Q: What is the target?

A: It is a DUF2188 domain-containing protein from Pleomorphomonadaceae, or possibly one domain of it. The binder is a 79-residue minibinder.

Q: These are the starting sequences.

Target: MARHRYYVVAIDEQWAVKGDDDACIRCATEDEAVCTAKKVARQHHRSGDVSEVIVPDPHGYPRTAWSCG

Binder: SPKNVEFLARKTEKMVQIMINILRDLIEEHPQNAEKLREGIRELERIKKEADDKKELIMRIEEDENGKMNVSIRVRPLH

The two are predicted to dock like this:
């Protein structure tokens, strides 16, 4: 059982999901980034691992938007 | 509205399988794009059989303003 974290970050007027496993997902919007991060995290959960998606709140602070395990 | 997502990850069996499963989930969400999504799955299945941790996999999923999707997959050396 491994732990996976996916961080939603804003970069150069675009959005990205950065994973602990060197994965990088570039997206046009925050909603796409969050949705895609959840899809990837869910696949890890299906394989028995723990995962979470971390997003900025309205003030820019990180918060867990989705977790399982 | 036009959207695009670009996955960049090591070409490991696990990451290729995750990408396959994501495309399978997208078929359920966008059945009108099933043919294009299945083309991407077939390409990823071929890539999965050629394990090579010295390469990166790049998958782009694009959706135009009419909801028509395209999937492109590239493999490149790590560097």

Where do they meet?

A: The binder's first strand pairs with the target strand around Cys24 and Arg26. Its first helix lies against the target helix bearing Lys39, Val40, Arg42, Gln43 and Arg46. Every structure and effect on binding here is a computational judgement, with nothing measured.

Q: Does N4M/V5F damage the interface?

A: No, predicted binding holds about level. Binder position 4 only grazes the target as either Asn or Met. Next door on the strand, Phe5 keeps valine's contact with target Cys27 and adds Ile25 and Thr36, while binder Phe7 shifts from Thr36 to Val40. The extra packing brings no clear gain, so the starting sequence remains the working design.

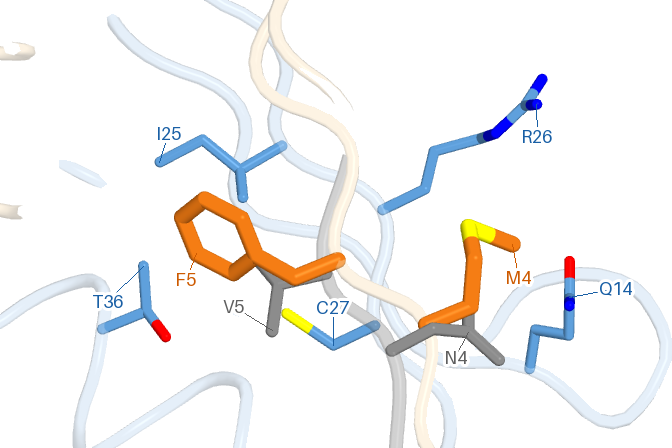
N4M/V5F near target Ile25, Cys27 and Thr36, with old side chains gray, new ones orange and target residues blue. The close-ups each come from a single predicted structure, whose polar contacts are dashed; the text follows the consensus of the predictions, so the two can differ.

Q: Does the F7L/I18L variant bind more tightly than the working design?

A: No, it is predicted to bind far less tightly, and no reliable complex emerges. Binder Phe7 normally rests on target Ile25 and Thr36, and Ile18, in the helix, on Gln43 and His44. Leucine keeps both positions hydrophobic, so size or shape may matter, but either mutation could be responsible. Both are dropped.

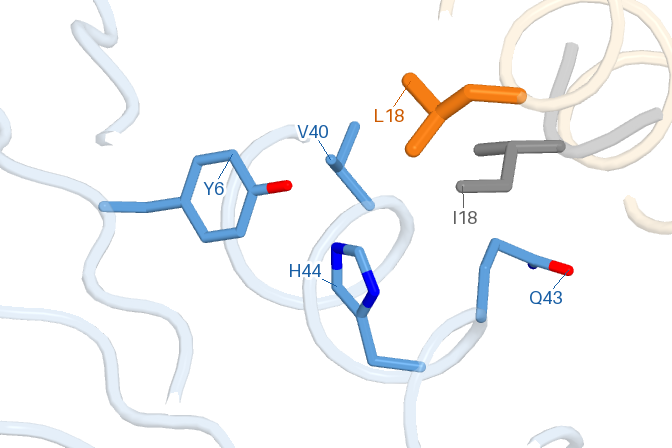
I18L with target Val40, Gln43 and His44.

Q: Could M15V cost the binder some of its grip?

A: Yes, the modelled grip loosens sharply, leaving the placement uncertain. Met15, in the binder's helix, only brushes target Asp21 and Ala23, so contacts do not explain this. A short, beta-branched valine might unsettle the helix or the binder's own packing. Met15 stays.

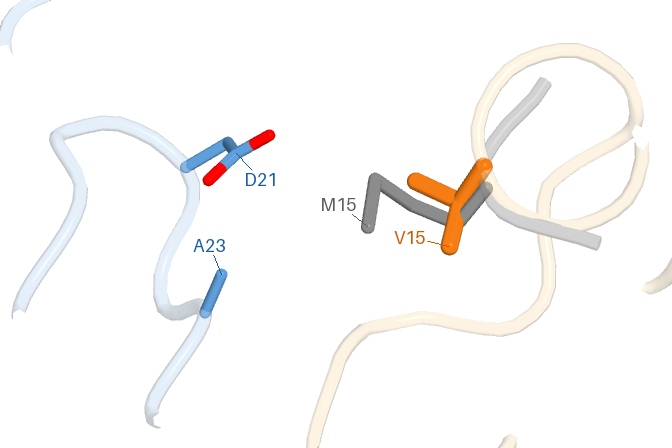
M15V with target Asp21 and Ala23.

Q: What does I18P/D25E do to binding?

A: It severely impairs predicted binding, with no dependable arrangement of the two chains. In the working design, binder Ile18 lies against target Gln43 and His44, while Asp25 forms salt bridges with Arg42 and Arg46 and a hydrogen bond with Gln43. Glutamate preserves that charge, whereas proline interrupts a helix's backbone hydrogen bonds. Proline is therefore the likelier cause, though untested alone. Neither is kept.

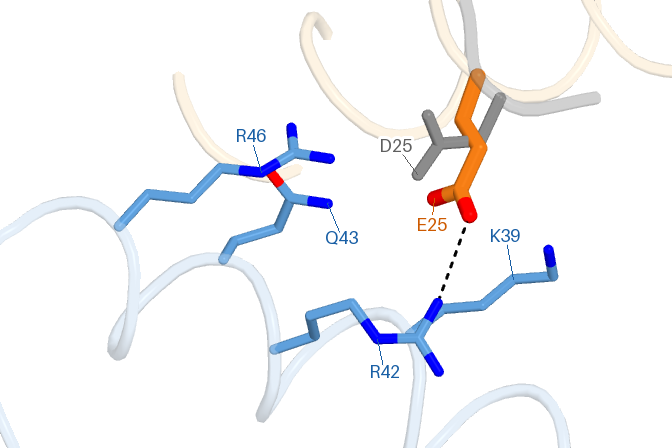
D25E with target Lys39, Arg42, Gln43 and Arg46.

Q: Is N21H affinity-enhancing, affinity-reducing or neutral?

A: Affinity-reducing, by prediction. Asn21, in the binder's helix, touches and hydrogen-bonds to target Gln43. Histidine still touches Gln43 but now contacts and hydrogen-bonds to Arg46. Binder Asp25 loses its bonds to both residues, and Ile18 trades His44 for Val40. The larger ring seems to intrude on the acid's network, and it is rejected.

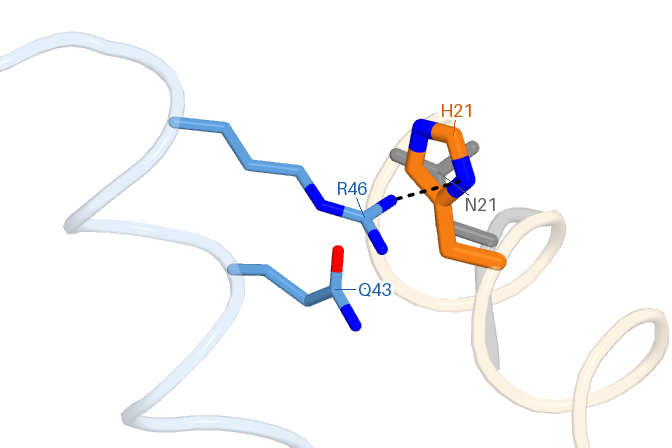
N21H with target Gln43 and Arg46.

Q: Does F7R harm the interface?

A: Yes, binding likely suffers badly, and the binder finds no convincing position. Phe7 lays a nonpolar ring on target Ile25 and Thr36. Arginine would bring a charge into that largely nonpolar patch, probably without a partner to offset it. Phe7 stays.

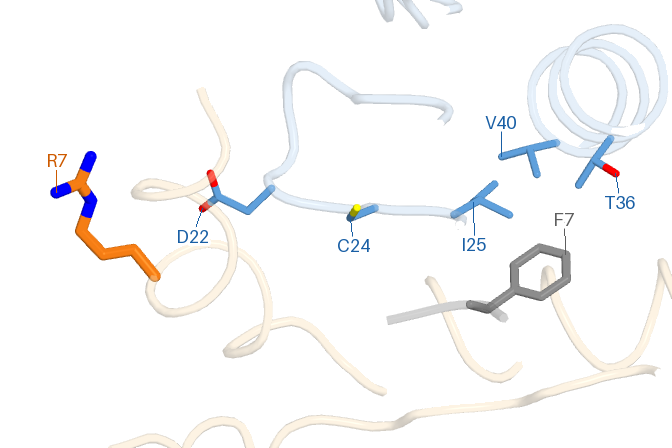
F7R, laid onto the earlier design's pose, with target Ile25, Thr36 and Val40.

Q: Is F7L/D25N a tighter binder than the working design?

A: No, it is expected to be far weaker, and its docking is unresolved. Leucine removes the ring from target Ile25 and Thr36, while asparagine removes the charge facing Arg42 and Arg46. This second setback involving F7L casts suspicion on it, without separating the two effects. The pair is discarded.

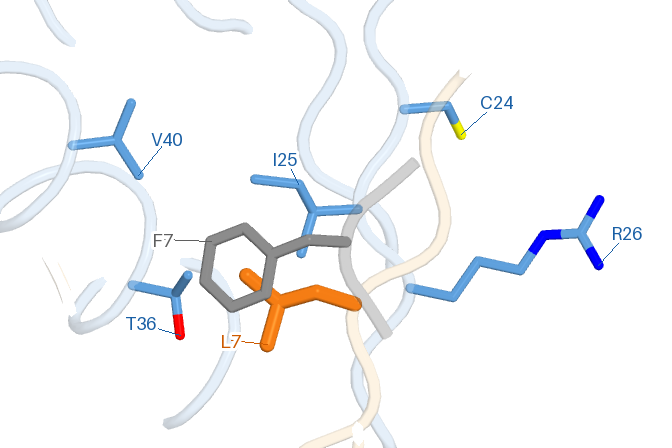
F7L with target Ile25, Thr36 and Val40.

Q: Could E29Q weaken the grip?

A: Yes, the predicted grip loosens, and the complex becomes uncertain. Glu29, farther along the binder's helix, forms a salt bridge with target Lys39. Glutamine is nearly the same size but neutral, which suggests the charge itself matters. Glu29 stays.

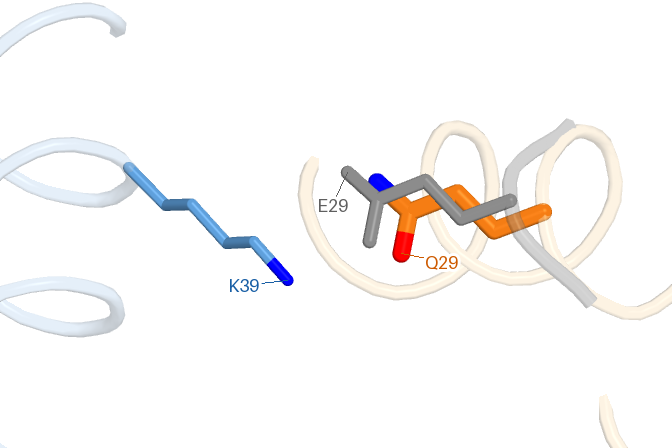
E29Q with target Lys39.

Q: What is the effect of N4E?

A: It leaves computed binding essentially unchanged. Like asparagine, glutamate at this binder strand position only skims target Arg26, Cys27, Ala28 and Glu32. With Met also tolerated, the position appears permissive. The working design keeps Asn4.

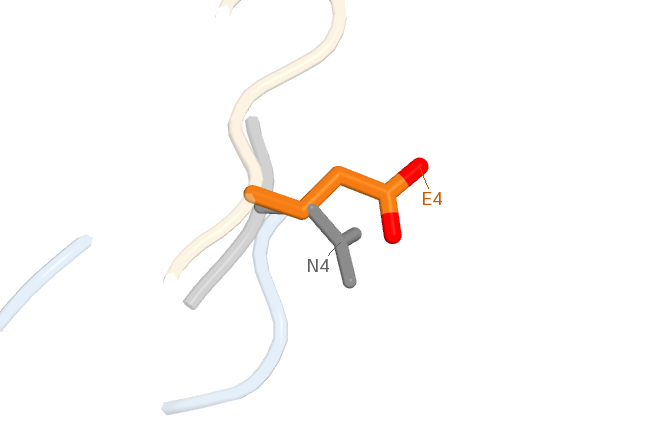
N4E, with no target residue close enough to be drawn.

Q: How would you categorise L8A/A9D?

A: As strongly affinity-reducing in the prediction, which yields no trustworthy complex. Binder Leu8 pairs through its backbone with target Cys24, and Ala9 sits against Ala23. Alanine favors strands less than leucine does, and aspartate puts a negative charge on a nonpolar contact near target Asp21 and Asp22. Either could disturb the pairing, and neither is retained.

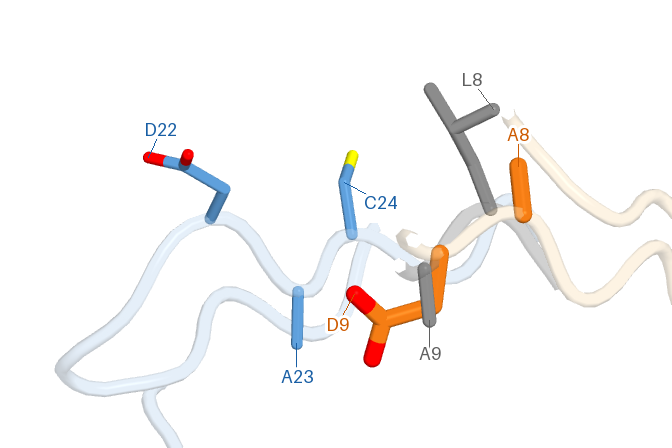
L8A/A9D with target Asp22, Ala23 and Cys24.

Q: Does N21G/D25E damage the interface?

A: No, it likely benefits binding greatly. Binder Gly21 gives up asparagine's hydrogen bond and hardly meets target Gln43. Glu25 keeps aspartate's bonds to Arg42, Gln43 and Arg46, adds a salt bridge with Lys39, and rests against Arg42. Binder Ile18 also gains Val40. Plausibly the longer acid reaches more of the basic cluster while glycine leaves it room, though the credit cannot be divided. The result also points to proline as the trouble in I18P/D25E. This variant becomes the working design.

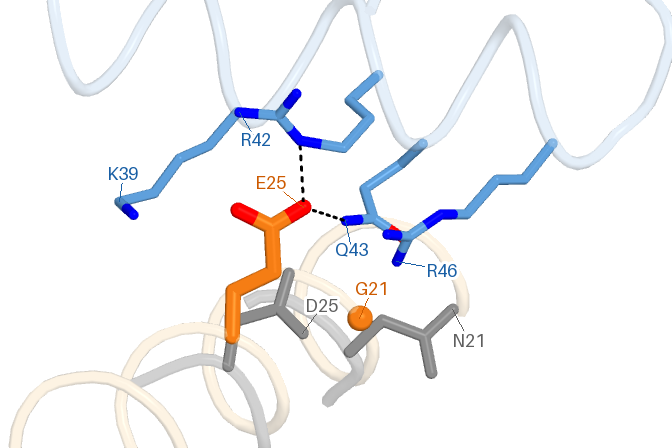
N21G/D25E with target Lys39, Arg42, Gln43 and Arg46.

Q: Does adding A9V give tighter binding?

A: Yes, tighter by prediction. Binder Val9 contacts target Ala23 just as alanine does, and Glu25 loses its packing against Arg42 while keeping the salt bridge. No new partner explains the gain. Valine may fill the space better and, being beta-branched, steady the strand. A9V joins the working design.

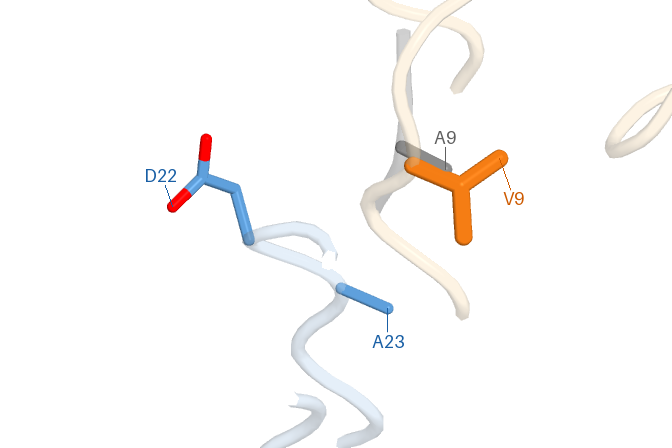
A9V with target Asp22 and Ala23.

Q: Could R10P/L26I cost some grip?

A: No, the modelled grip stays much as before. On the binder's strand, Pro10 replaces arginine's salt bridge to target Asp22 with simple contact, so that bridge seems dispensable. In the helix, position 26 only glances off Lys39 as either Leu or Ile. Neither mutation is adopted.

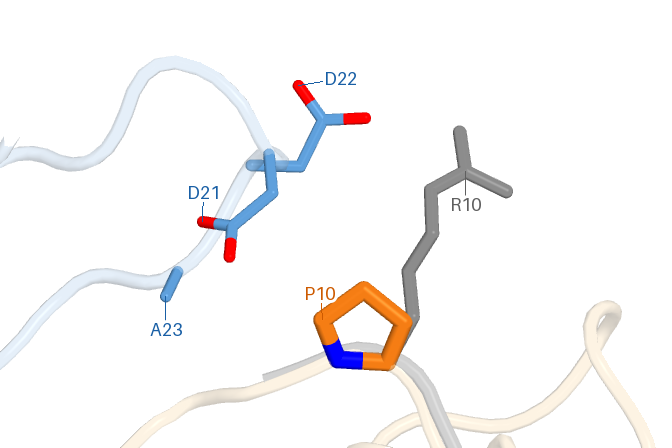
R10P with target Asp21, Asp22 and Ala23.

Q: What does E25I do?

A: It impairs predicted binding. Isoleucine leans on target Lys39 and Arg42 but forfeits the binder's salt bridges to those residues and Arg46, along with the hydrogen bond to Gln43. Nonpolar contact appears a poor substitute for an acid amid so much positive charge. Glu25 stays.

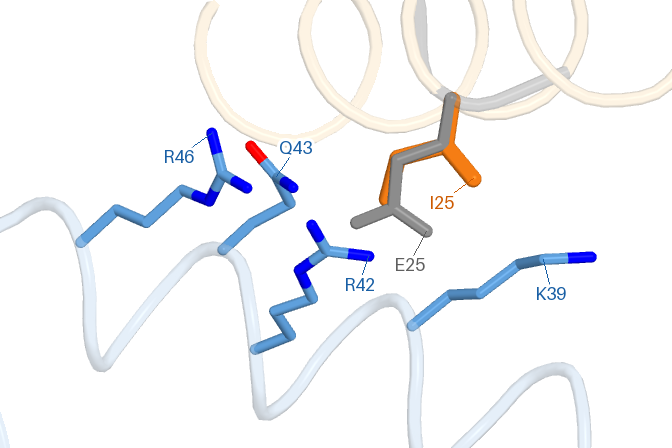
E25I with target Lys39, Arg42, Gln43 and Arg46.

Q: Which category fits K3W/L8V?

A: Roughly affinity-neutral, as computed. In a binder loop, Trp3 lies against target Glu32, where Lys3 makes a backbone hydrogen bond. Val8 loses leucine's packing on Cys24 but preserves the backbone pairing, which may be what counts there. Binder Glu25 regains its packing on Arg42. The working design is unchanged.

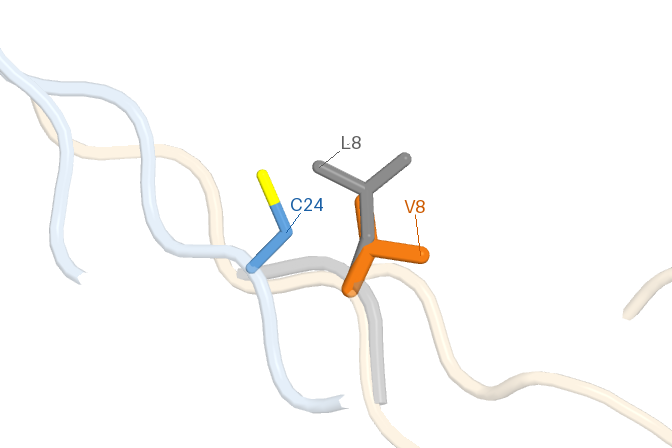
L8V with target Cys24.

Q: Does L8E/R10H hurt the interface?

A: No, binding likely holds. Binder Glu8 keeps the backbone pairing with target Cys24 and swaps packing there for a salt bridge with Arg26. His10 touches Asp22 without arginine's salt bridge, and Glu25 again settles against Arg42. These changes may offset one another or simply matter little. They are not carried forward.

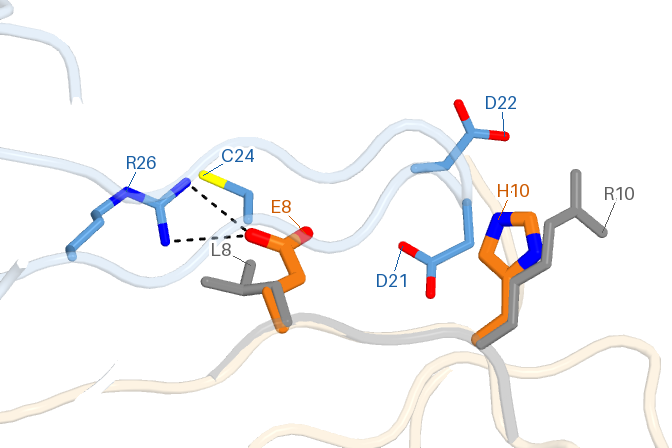
L8E/R10H with target Asp21, Asp22, Cys24 and Arg26.

Q: Which design is best overall?

A: The one carrying A9V/N21G/D25E. It has a confidently modelled interface and is predicted to bind far better than the start.

Its sequence is: SPKNVEFLVRKTEKMVQIMIGILRELIEEHPQNAEKLREGIRELERIKKEADDKKELIMRIEEDENGKMNVSIRVRPLH

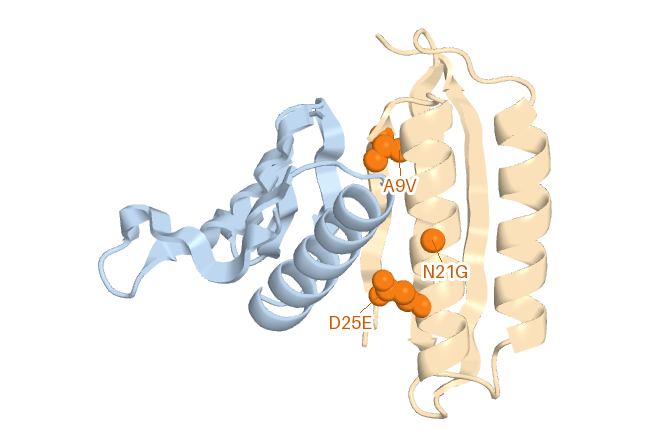
The whole final complex, with the target pale blue, the binder pale orange and the side chains changed by A9V/N21G/D25E as orange spheres.

Q: What does this target want from a binder?

A: The predictions favor a strand whose positions 6 and 8 pair by backbone with target Arg26 and Cys24, with Phe7 on Ile25 and Thr36 and Val9 on Ala23. On the binder's helix, they favor keeping Met15, with Ile18 and Ile22 against target Val40 and its neighbors. They also favor two acids: Glu25, accompanied by a tiny Gly21, reaching Lys39, Arg42, Gln43 and Arg46, and Glu29 meeting Lys39.

Binder positions 3, 4, 5, 8, 10 and 26 accept some substitutions without predicted gain. The predictions argue against neutralising either acid, arginine at 7, valine at 15 and a bulky histidine at 21. Leucine at 7, aspartate at 9 and proline at 18 also look risky, though each appears only alongside another mutation.